User: The target is an ArsR family transcriptional regulator from Halobellus, possibly just one domain of it: MTRRTVLQQLAELTDAQRRETTTVDALVSALDADEQTLTEHIDALVACELAHVDADGGVRATITGEELLALDTDEVIIVDPAGRSGDADA

The starting binder is a nanobody, numbered sequentially along its chain: EVQLVESGGGLVQAGGSLRLFCAASGFTFSDYLMAWLRQAPGKRREWVALIASGGGTAYADSVKDRFTISRDNAKNTVSLQMNSLKPEDTAIYFCARSPDGEGFLWGQGTQVTVSS

The predicted pose of the binder on its target:
Amino acid sequence: MTRRTVLQQLAELTDAQRRETTTVDALVSALDADEQTLTEHIDALVACELAHVDADGGVRATITGEELLALDTDEVIIVDPAGRSGDADA
Amino acid sequence: EVQLVESGGGLVQAGGSLRLFCAASGFTFSDYLMAWLRQAPGKRREWVALIASGGGTAYADSVKDRFTISRDNAKNTVSLQMNSLKPEDTAIYFCARSPDGEGFLWGQGTQVTVSS
């Protein structure tokens, strides 16, 4: 329910082509979100290759993530890899 | 050159199943996210399912729990298993490869028709 919103905010704050990243703290502030919940969404986006986290913890949308947003402006469901529902409780 | 060739479409009764296949060539298949898109007559093209190079999947809400995307990197193929088909699933289905600069690349499509 917020994974699409997280991807949208990433695409606004970052640049996949230039590999410009943002921080988790910036996303927390922009989305007024709980950090743990935000991190879970970021992990799901990374597993689907819609987002990337670099070695320093910088976060960005991928080119694929940016193009997915361009194709579908309405209700997108981004599910956990391989259907692992338990990750939502960890 | 990059080629994506879809197959497996056809006519099926509502409640039935079909399995679509996409044969890919001309690129390092295992490096790319692959997707299925569809376009019904008079409607915009919409995404259906995607599978990341590492195996993560995502589905449009309208097909979740009925469709399953899979890939076989050894054969350079992507499959879409479609169960519990409905008339609203009638569309041309396109295999697509994630962008390398200029949007998704897709094939010529395969027709799926679901009769009531």

What is the site like?

Advisor: It combines helical target residues such as Cys48, Thr64 and Leu68, a strand from Ile77 to Val79, and loops carrying Arg19, Glu49 and Asp72. All structures and binding effects here are computed rather than measured. The starting nanobody, our first reference, has no reliably modelled position on the target.

User: If the binder's CDR2 carried Leu50Arg, would predicted binding suffer?

Advisor: Yes, it would. The substitution trades a hydrophobic side chain for a long, charged one, but neither design docks convincingly, so no particular contact can be blamed.

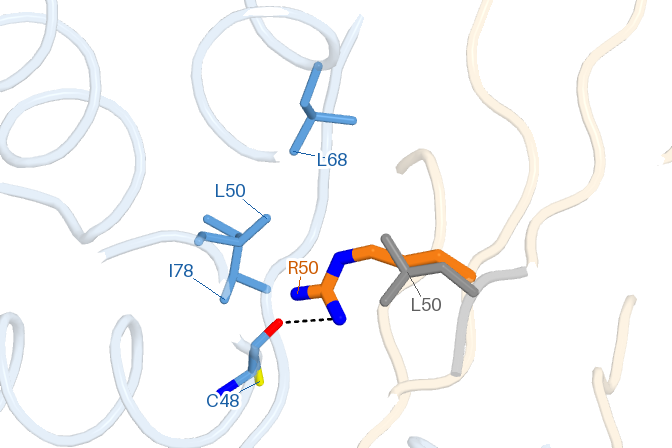
Leu50Arg near target Cys48, Leu50, Leu68 and Ile78, with the old side chain gray, the new one orange and target residues blue. In every panel, a dashed line is a polar contact in that particular model; the text counts only contacts that most of the models share.

User: Is Ala52Gln, also in CDR2, an improvement or a regression?

Advisor: A predicted regression. Glutamine is longer and more polar than alanine, though with both placements uncertain, the cause stays open.

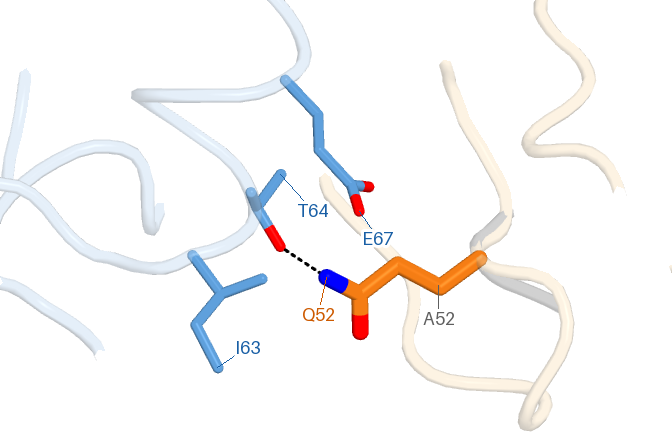
Ala52Gln with target Ile63, Thr64 and Glu67, the old binder laid onto the new pose.

User: Is binding preserved with Gly54Pro in the same loop?

Advisor: Yes, essentially preserved in the prediction. Proline restricts a backbone that glycine leaves flexible, yet the binder still finds no clear pose. The reference stays.

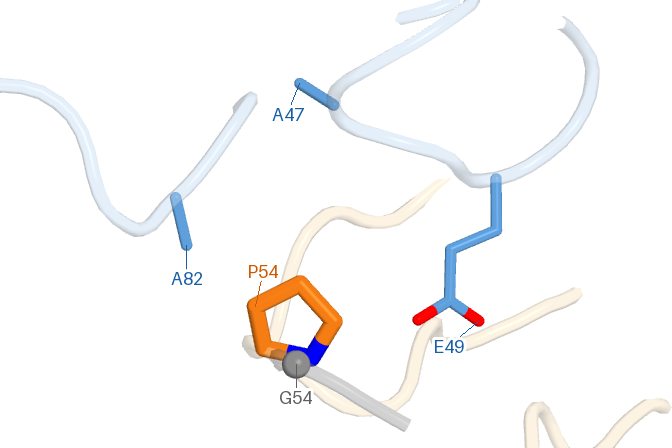
Gly54Pro with target Ala47, Glu49 and Ala82.

User: Would Ala58Leu, further along CDR2, hurt binding?

Advisor: No, it is expected to hold steady. The extra hydrophobic bulk brings no dependable docking, so this says little about fit, and alanine remains.

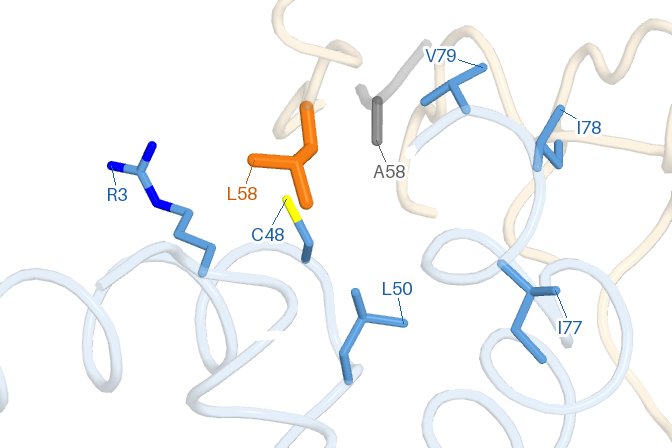
Ala58Leu with target Arg3, Cys48, Leu50 and Ile77 to Val79.

User: Is Ala52Arg a step forward or back?

Advisor: A step back in modelled binding. There are no trustworthy contacts to compare, but arginine, like glutamine, puts a long polar side chain in place of a small one.

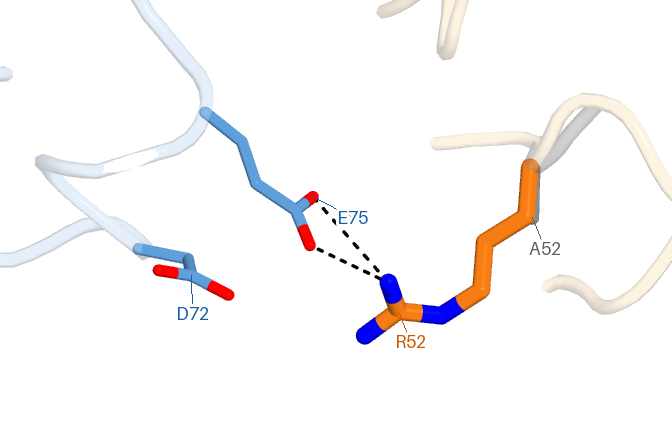
Ala52Arg with target Asp72 and Glu75, the old binder laid onto the new pose.

User: Does binding hold up with Gly101Thr in CDR3?

Advisor: It holds and improves, by prediction, making this the new reference. The binder now has a credible pose, in which its Thr101 just grazes target Gln17. So light a contact hardly explains the gain; threonine may instead limit the shapes the loop can adopt.

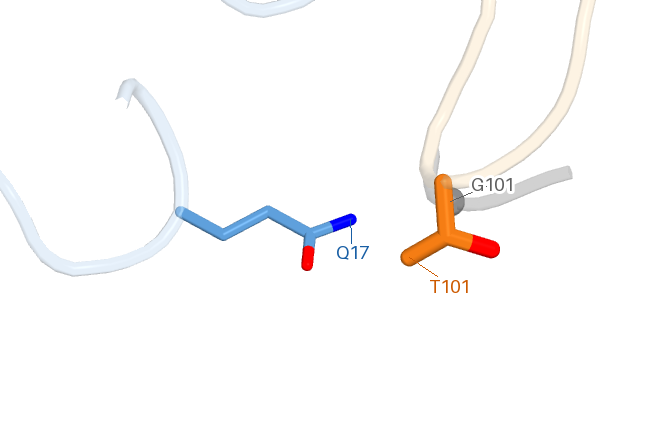
Gly101Thr with target Gln17.

User: If Leu33Arg were made in CDR1, would binding suffer?

Advisor: Yes, predicted binding would fall sharply. The binder's Leu33 rests against target Thr64, and with arginine there is no longer a reliable pose. A long, charged group probably fits poorly where leucine supplies compact packing.

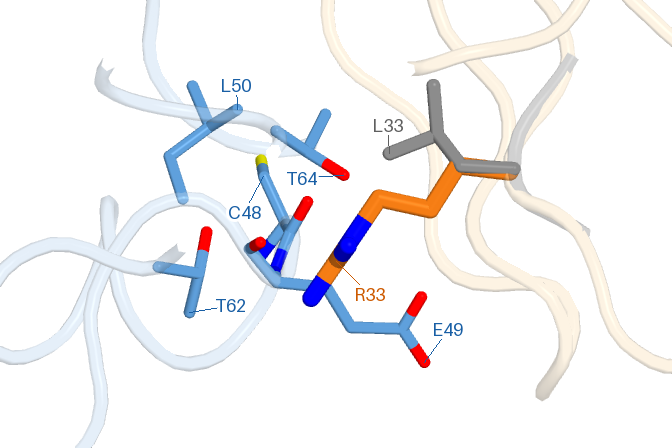
Leu33Arg with target Cys48, Glu49, Leu50, Thr62 and Thr64, the variant laid onto the earlier pose.

User: Is Leu50Phe better or worse than the reference?

Advisor: Far worse, as modelled. The binder's Leu50 nestles against Cys48 and the target's own Leu50, while the variant has no settled placement. Phenylalanine is hydrophobic too, so its broad, rigid ring is the likely problem.

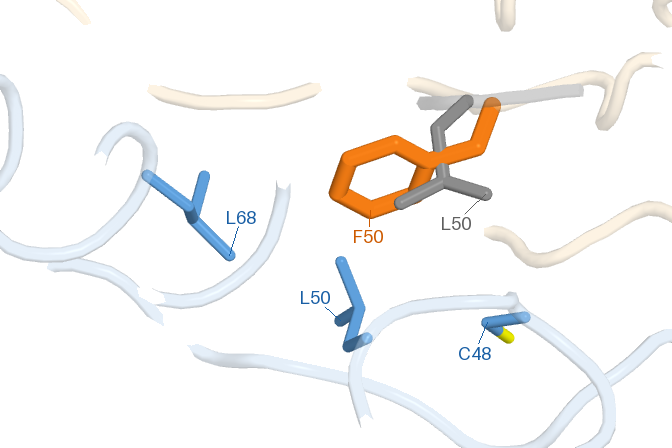
Leu50Phe with target Cys48, Leu50 and Leu68.

User: Is binding preserved with Ser98Thr in CDR3?

Advisor: No, it is predicted to drop. The binder's Ser98 only brushes target Thr64, yet adding a methyl group leaves the docking uncertain. There may be little spare room, or the branch may disturb the loop.

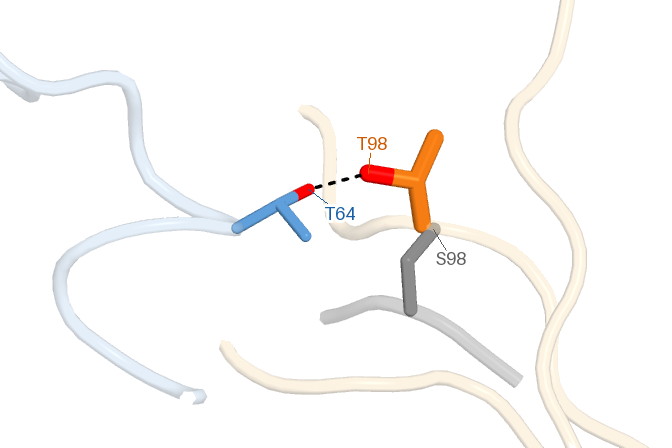
Ser98Thr with target Thr64.

User: Would Thr57Tyr in CDR2 cost any binding?

Advisor: No, computed binding would stay about level. The binder's Thr57 hydrogen-bonds to the backbone of target Ala82, whereas tyrosine leans on target Val79. The binder's Trp47 also loses its packing against target Ile78. Gains and losses seem to cancel, and the reference is unchanged.

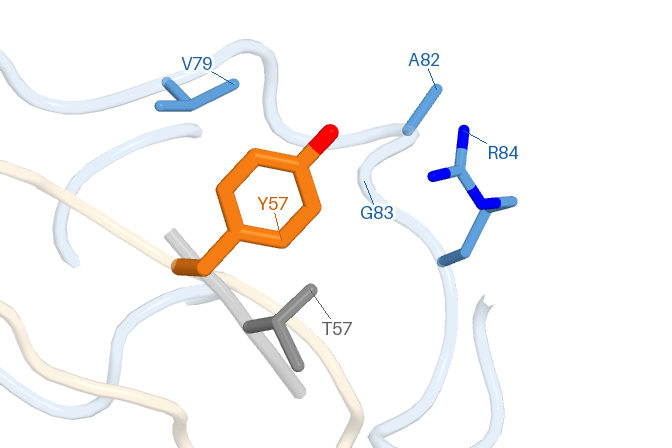
Thr57Tyr with target Val79, Ala82, Gly83 and Arg84.

User: Is Ser98Lys an improvement or a regression?

Advisor: The prediction is a regression. Serine's light touch on target Thr64 gives way to an unresolved pose. Threonine and lysine differ greatly but are both larger than serine, which suggests that size matters here.

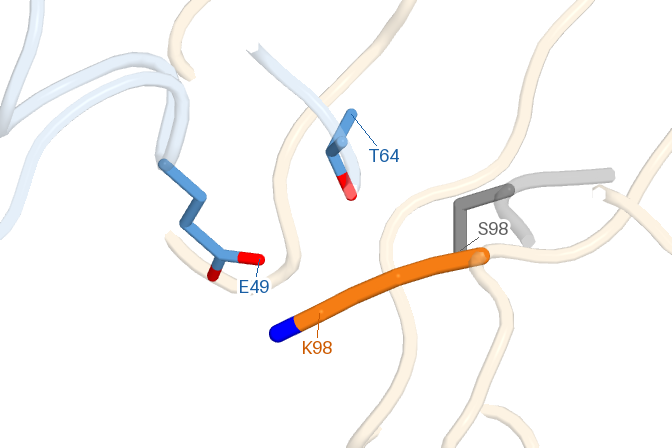
Ser98Lys with target Glu49 and Thr64.

User: Does the Ala58His variant retain binding?

Advisor: No, expected binding is greatly reduced. The binder's Ala58 makes glancing contact with target Cys48 and Val79, and histidine leaves no convincing pose. A rigid, polar ring may suit those nonpolar neighbours poorly.

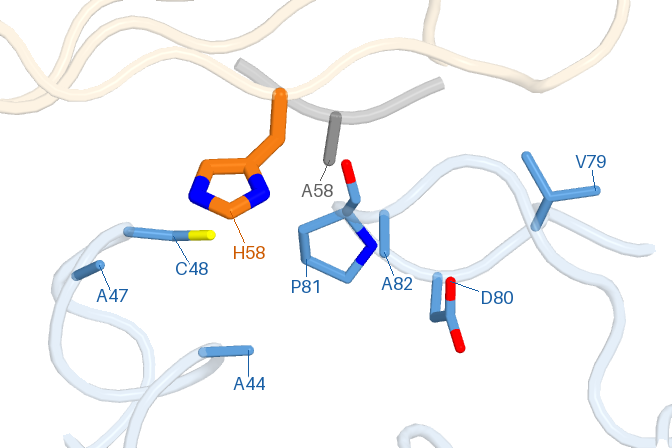
Ala58His with target Ala44, Ala47, Cys48 and Val79 to Ala82.

User: If CDR3 carried Phe104Ala, would binding suffer?

Advisor: Yes, according to the prediction. The binder's Phe104 lies across target Thr64, Glu67 and Leu71. Alanine cannot span that surface and the pose becomes unreliable, so the ring appears to help anchor the loop.

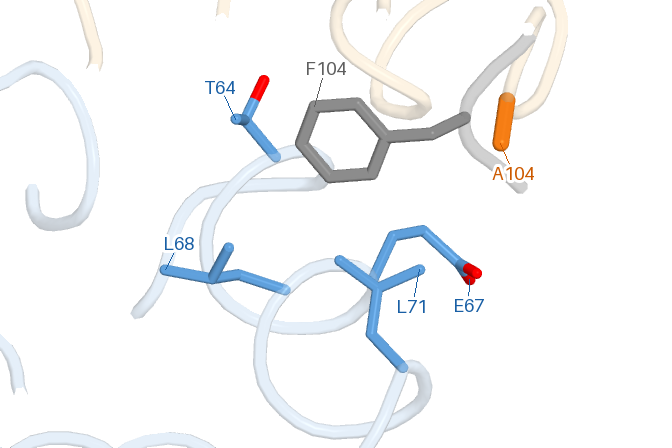
Phe104Ala with target Thr64, Glu67, Leu68 and Leu71, the variant laid onto the earlier pose.

User: Is Leu50Tyr a gain or a loss?

Advisor: A large predicted loss. Leucine's fit against target Cys48 and Leu50 again gives way to uncertain docking. With arginine, phenylalanine and tyrosine all faring worse, this patch seems to prefer a medium-sized aliphatic partner.

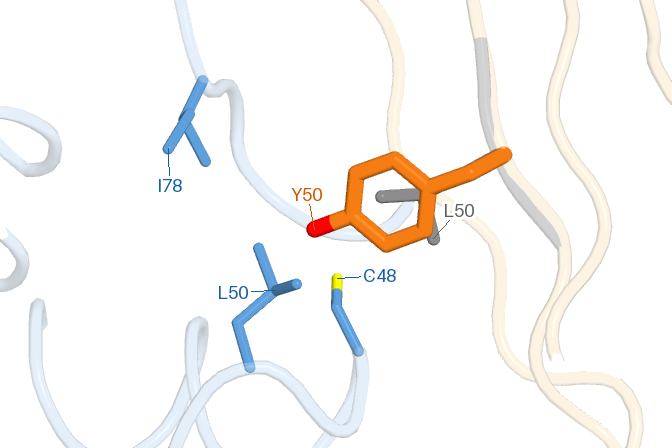
Leu50Tyr with target Cys48, Leu50 and Ile78, the variant laid onto the earlier pose.

User: Is binding preserved with Thr57Ile?

Advisor: Preserved and improved in the model, so it joins Gly101Thr in the reference. The hydrogen bond to target Ala82 goes, and the binder's Ile57 instead packs against target Asp80, their backbones hydrogen-bonding to each other. The binder also shifts: its Trp47 leaves target Val76 and Ile78, and its Asp61 leaves target Ile77. Any residue but proline offers the same backbone groups, so isoleucine probably helps through packing and positioning.

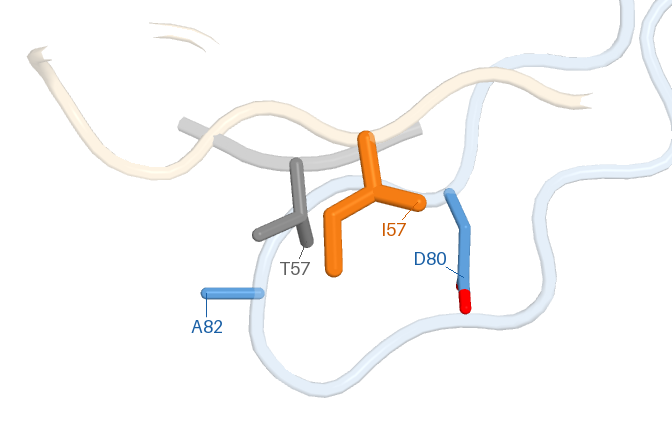
Thr57Ile with target Asp80 and Ala82.

User: Would Ala52Asn weaken binding?

Advisor: Yes, the predicted drop is steep. The binder's Ala52 tucks against target Cys48 and Glu49, and asparagine leaves the complex poorly defined. All three replacements tried here are larger and more polar, suggesting a snug spot suited to a methyl group.

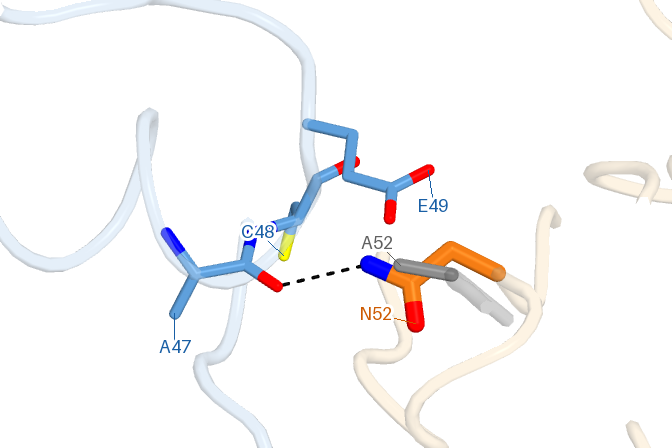
Ala52Asn with target Ala47, Cys48 and Glu49.

User: Is Leu33Ile an improvement or a regression?

Advisor: A regression in computed binding. Isoleucine keeps the packing on target Thr64 and adds target Glu49, but the binder moves. The contacts alone don't explain the loss; branching nearer the backbone may impose a less favorable fit.

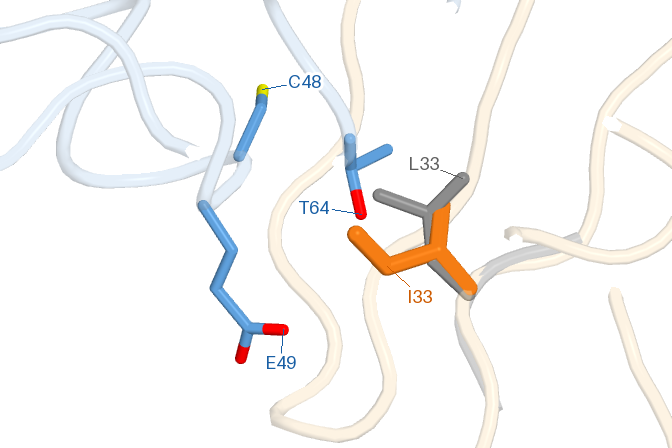
Leu33Ile with target Cys48, Glu49 and Thr64, the old binder laid onto the new pose.

User: Is binding maintained with Ala58Met?

Advisor: No, it is expected to decline. In this reference the binder's Ala58 sits against target Val79. Methionine reaches target Arg3, Cys48 and Leu50 instead, and the pose changes, so touching more residues need not help. Leucine's neutral result came before any pose was established, which leaves crowding a plausible but unproven cause.

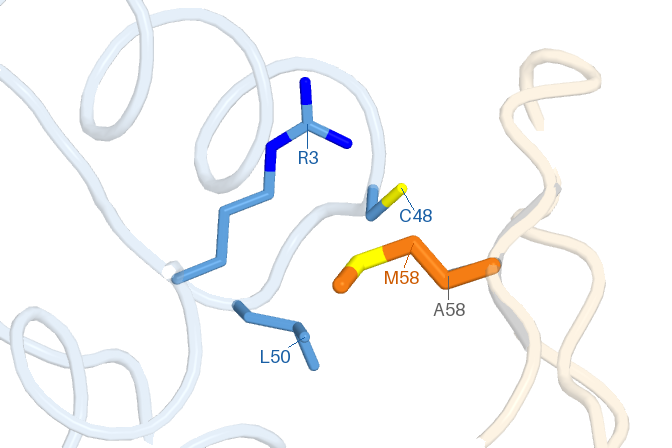
Ala58Met with target Arg3, Cys48 and Leu50, the old binder laid onto the new pose.

User: If Pro99Asn were made in CDR3, would binding suffer?

Advisor: No, predicted binding would improve greatly, and the substitution is kept. The binder's Pro99 packs against target Ile63 and Thr64, whereas Asn99 hydrogen-bonds to Thr64 through its backbone. Its neighbours engage too: Ser98 hydrogen-bonds to target Thr64, and Asp100 forms a salt bridge and a backbone hydrogen bond with target Arg19. Removing proline frees a backbone NH and loosens the loop, which may matter more than asparagine's side chain.

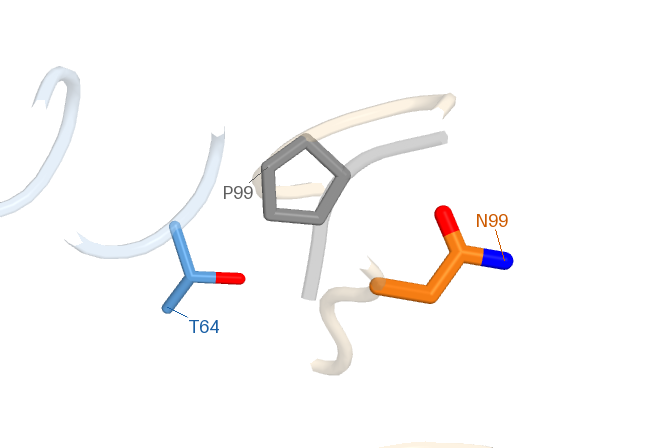
Pro99Asn with target Thr64, the old binder laid onto the new pose.

User: Which design is best overall?

Advisor: The one combining Thr57Ile, Pro99Asn and Gly101Thr. It is predicted to bind far better than the start, with a confidently modelled interface. Neither Ile57 nor Thr101 makes a notable target contact in that complex, so their roles may be indirect.

Its sequence is: EVQLVESGGGLVQAGGSLRLFCAASGFTFSDYLMAWLRQAPGKRREWVALIASGGGIAYADSVKDRFTISRDNAKNTVSLQMNSLKPEDTAIYFCARSNDTEGFLWGQGTQVTVSS

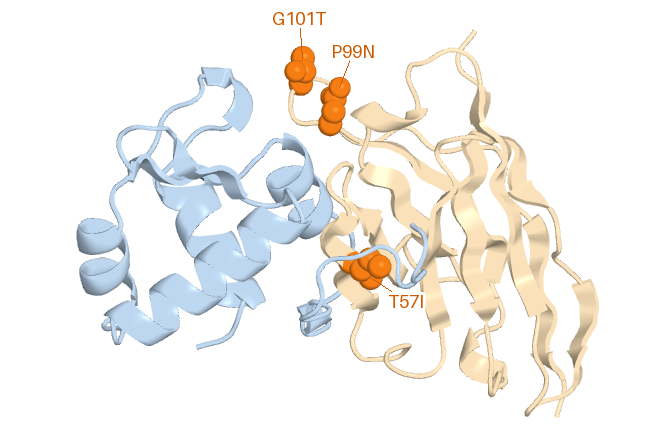
The whole final complex, with the target pale blue, the binder pale orange and side chains that differ from the start as orange spheres.

User: What does this target want from a binder?

Advisor: The predictions favor close packing and hydrogen bonds around target Thr64. The binder meets it with leucine at 33, a small serine at 98, the backbone of Asn99, and an aromatic Phe104 that also covers target Glu67 and Leu68. Alongside, the binder's acidic Asp100 pairs with target Arg19 and Arg60.

In CDR2, they favor leucine at 50 against target Cys48 and Leu50, alanine at 52 against target Cys48 and Glu49, and alanine at 58 against target Ile78. The binder's Ser53 and Gly54 hydrogen-bond to target Glu49. Isoleucine at 57 and threonine at 101 appear to support the arrangement.

The framework contributes as well, though no variant tests it. Its Trp47 covers target Leu68, Leu71 and Thr73, while Arg44 forms a salt bridge and Arg45 a backbone hydrogen bond with target Asp72. Its Asp61 lies near target Glu75, a possible repulsion.

On the binder, the predictions argue against arginine or isoleucine at 33, aromatic rings or arginine at 50, larger polar residues at 52, histidine or methionine at 58, anything bigger than serine at 98, proline at 99, and removing the ring at 104.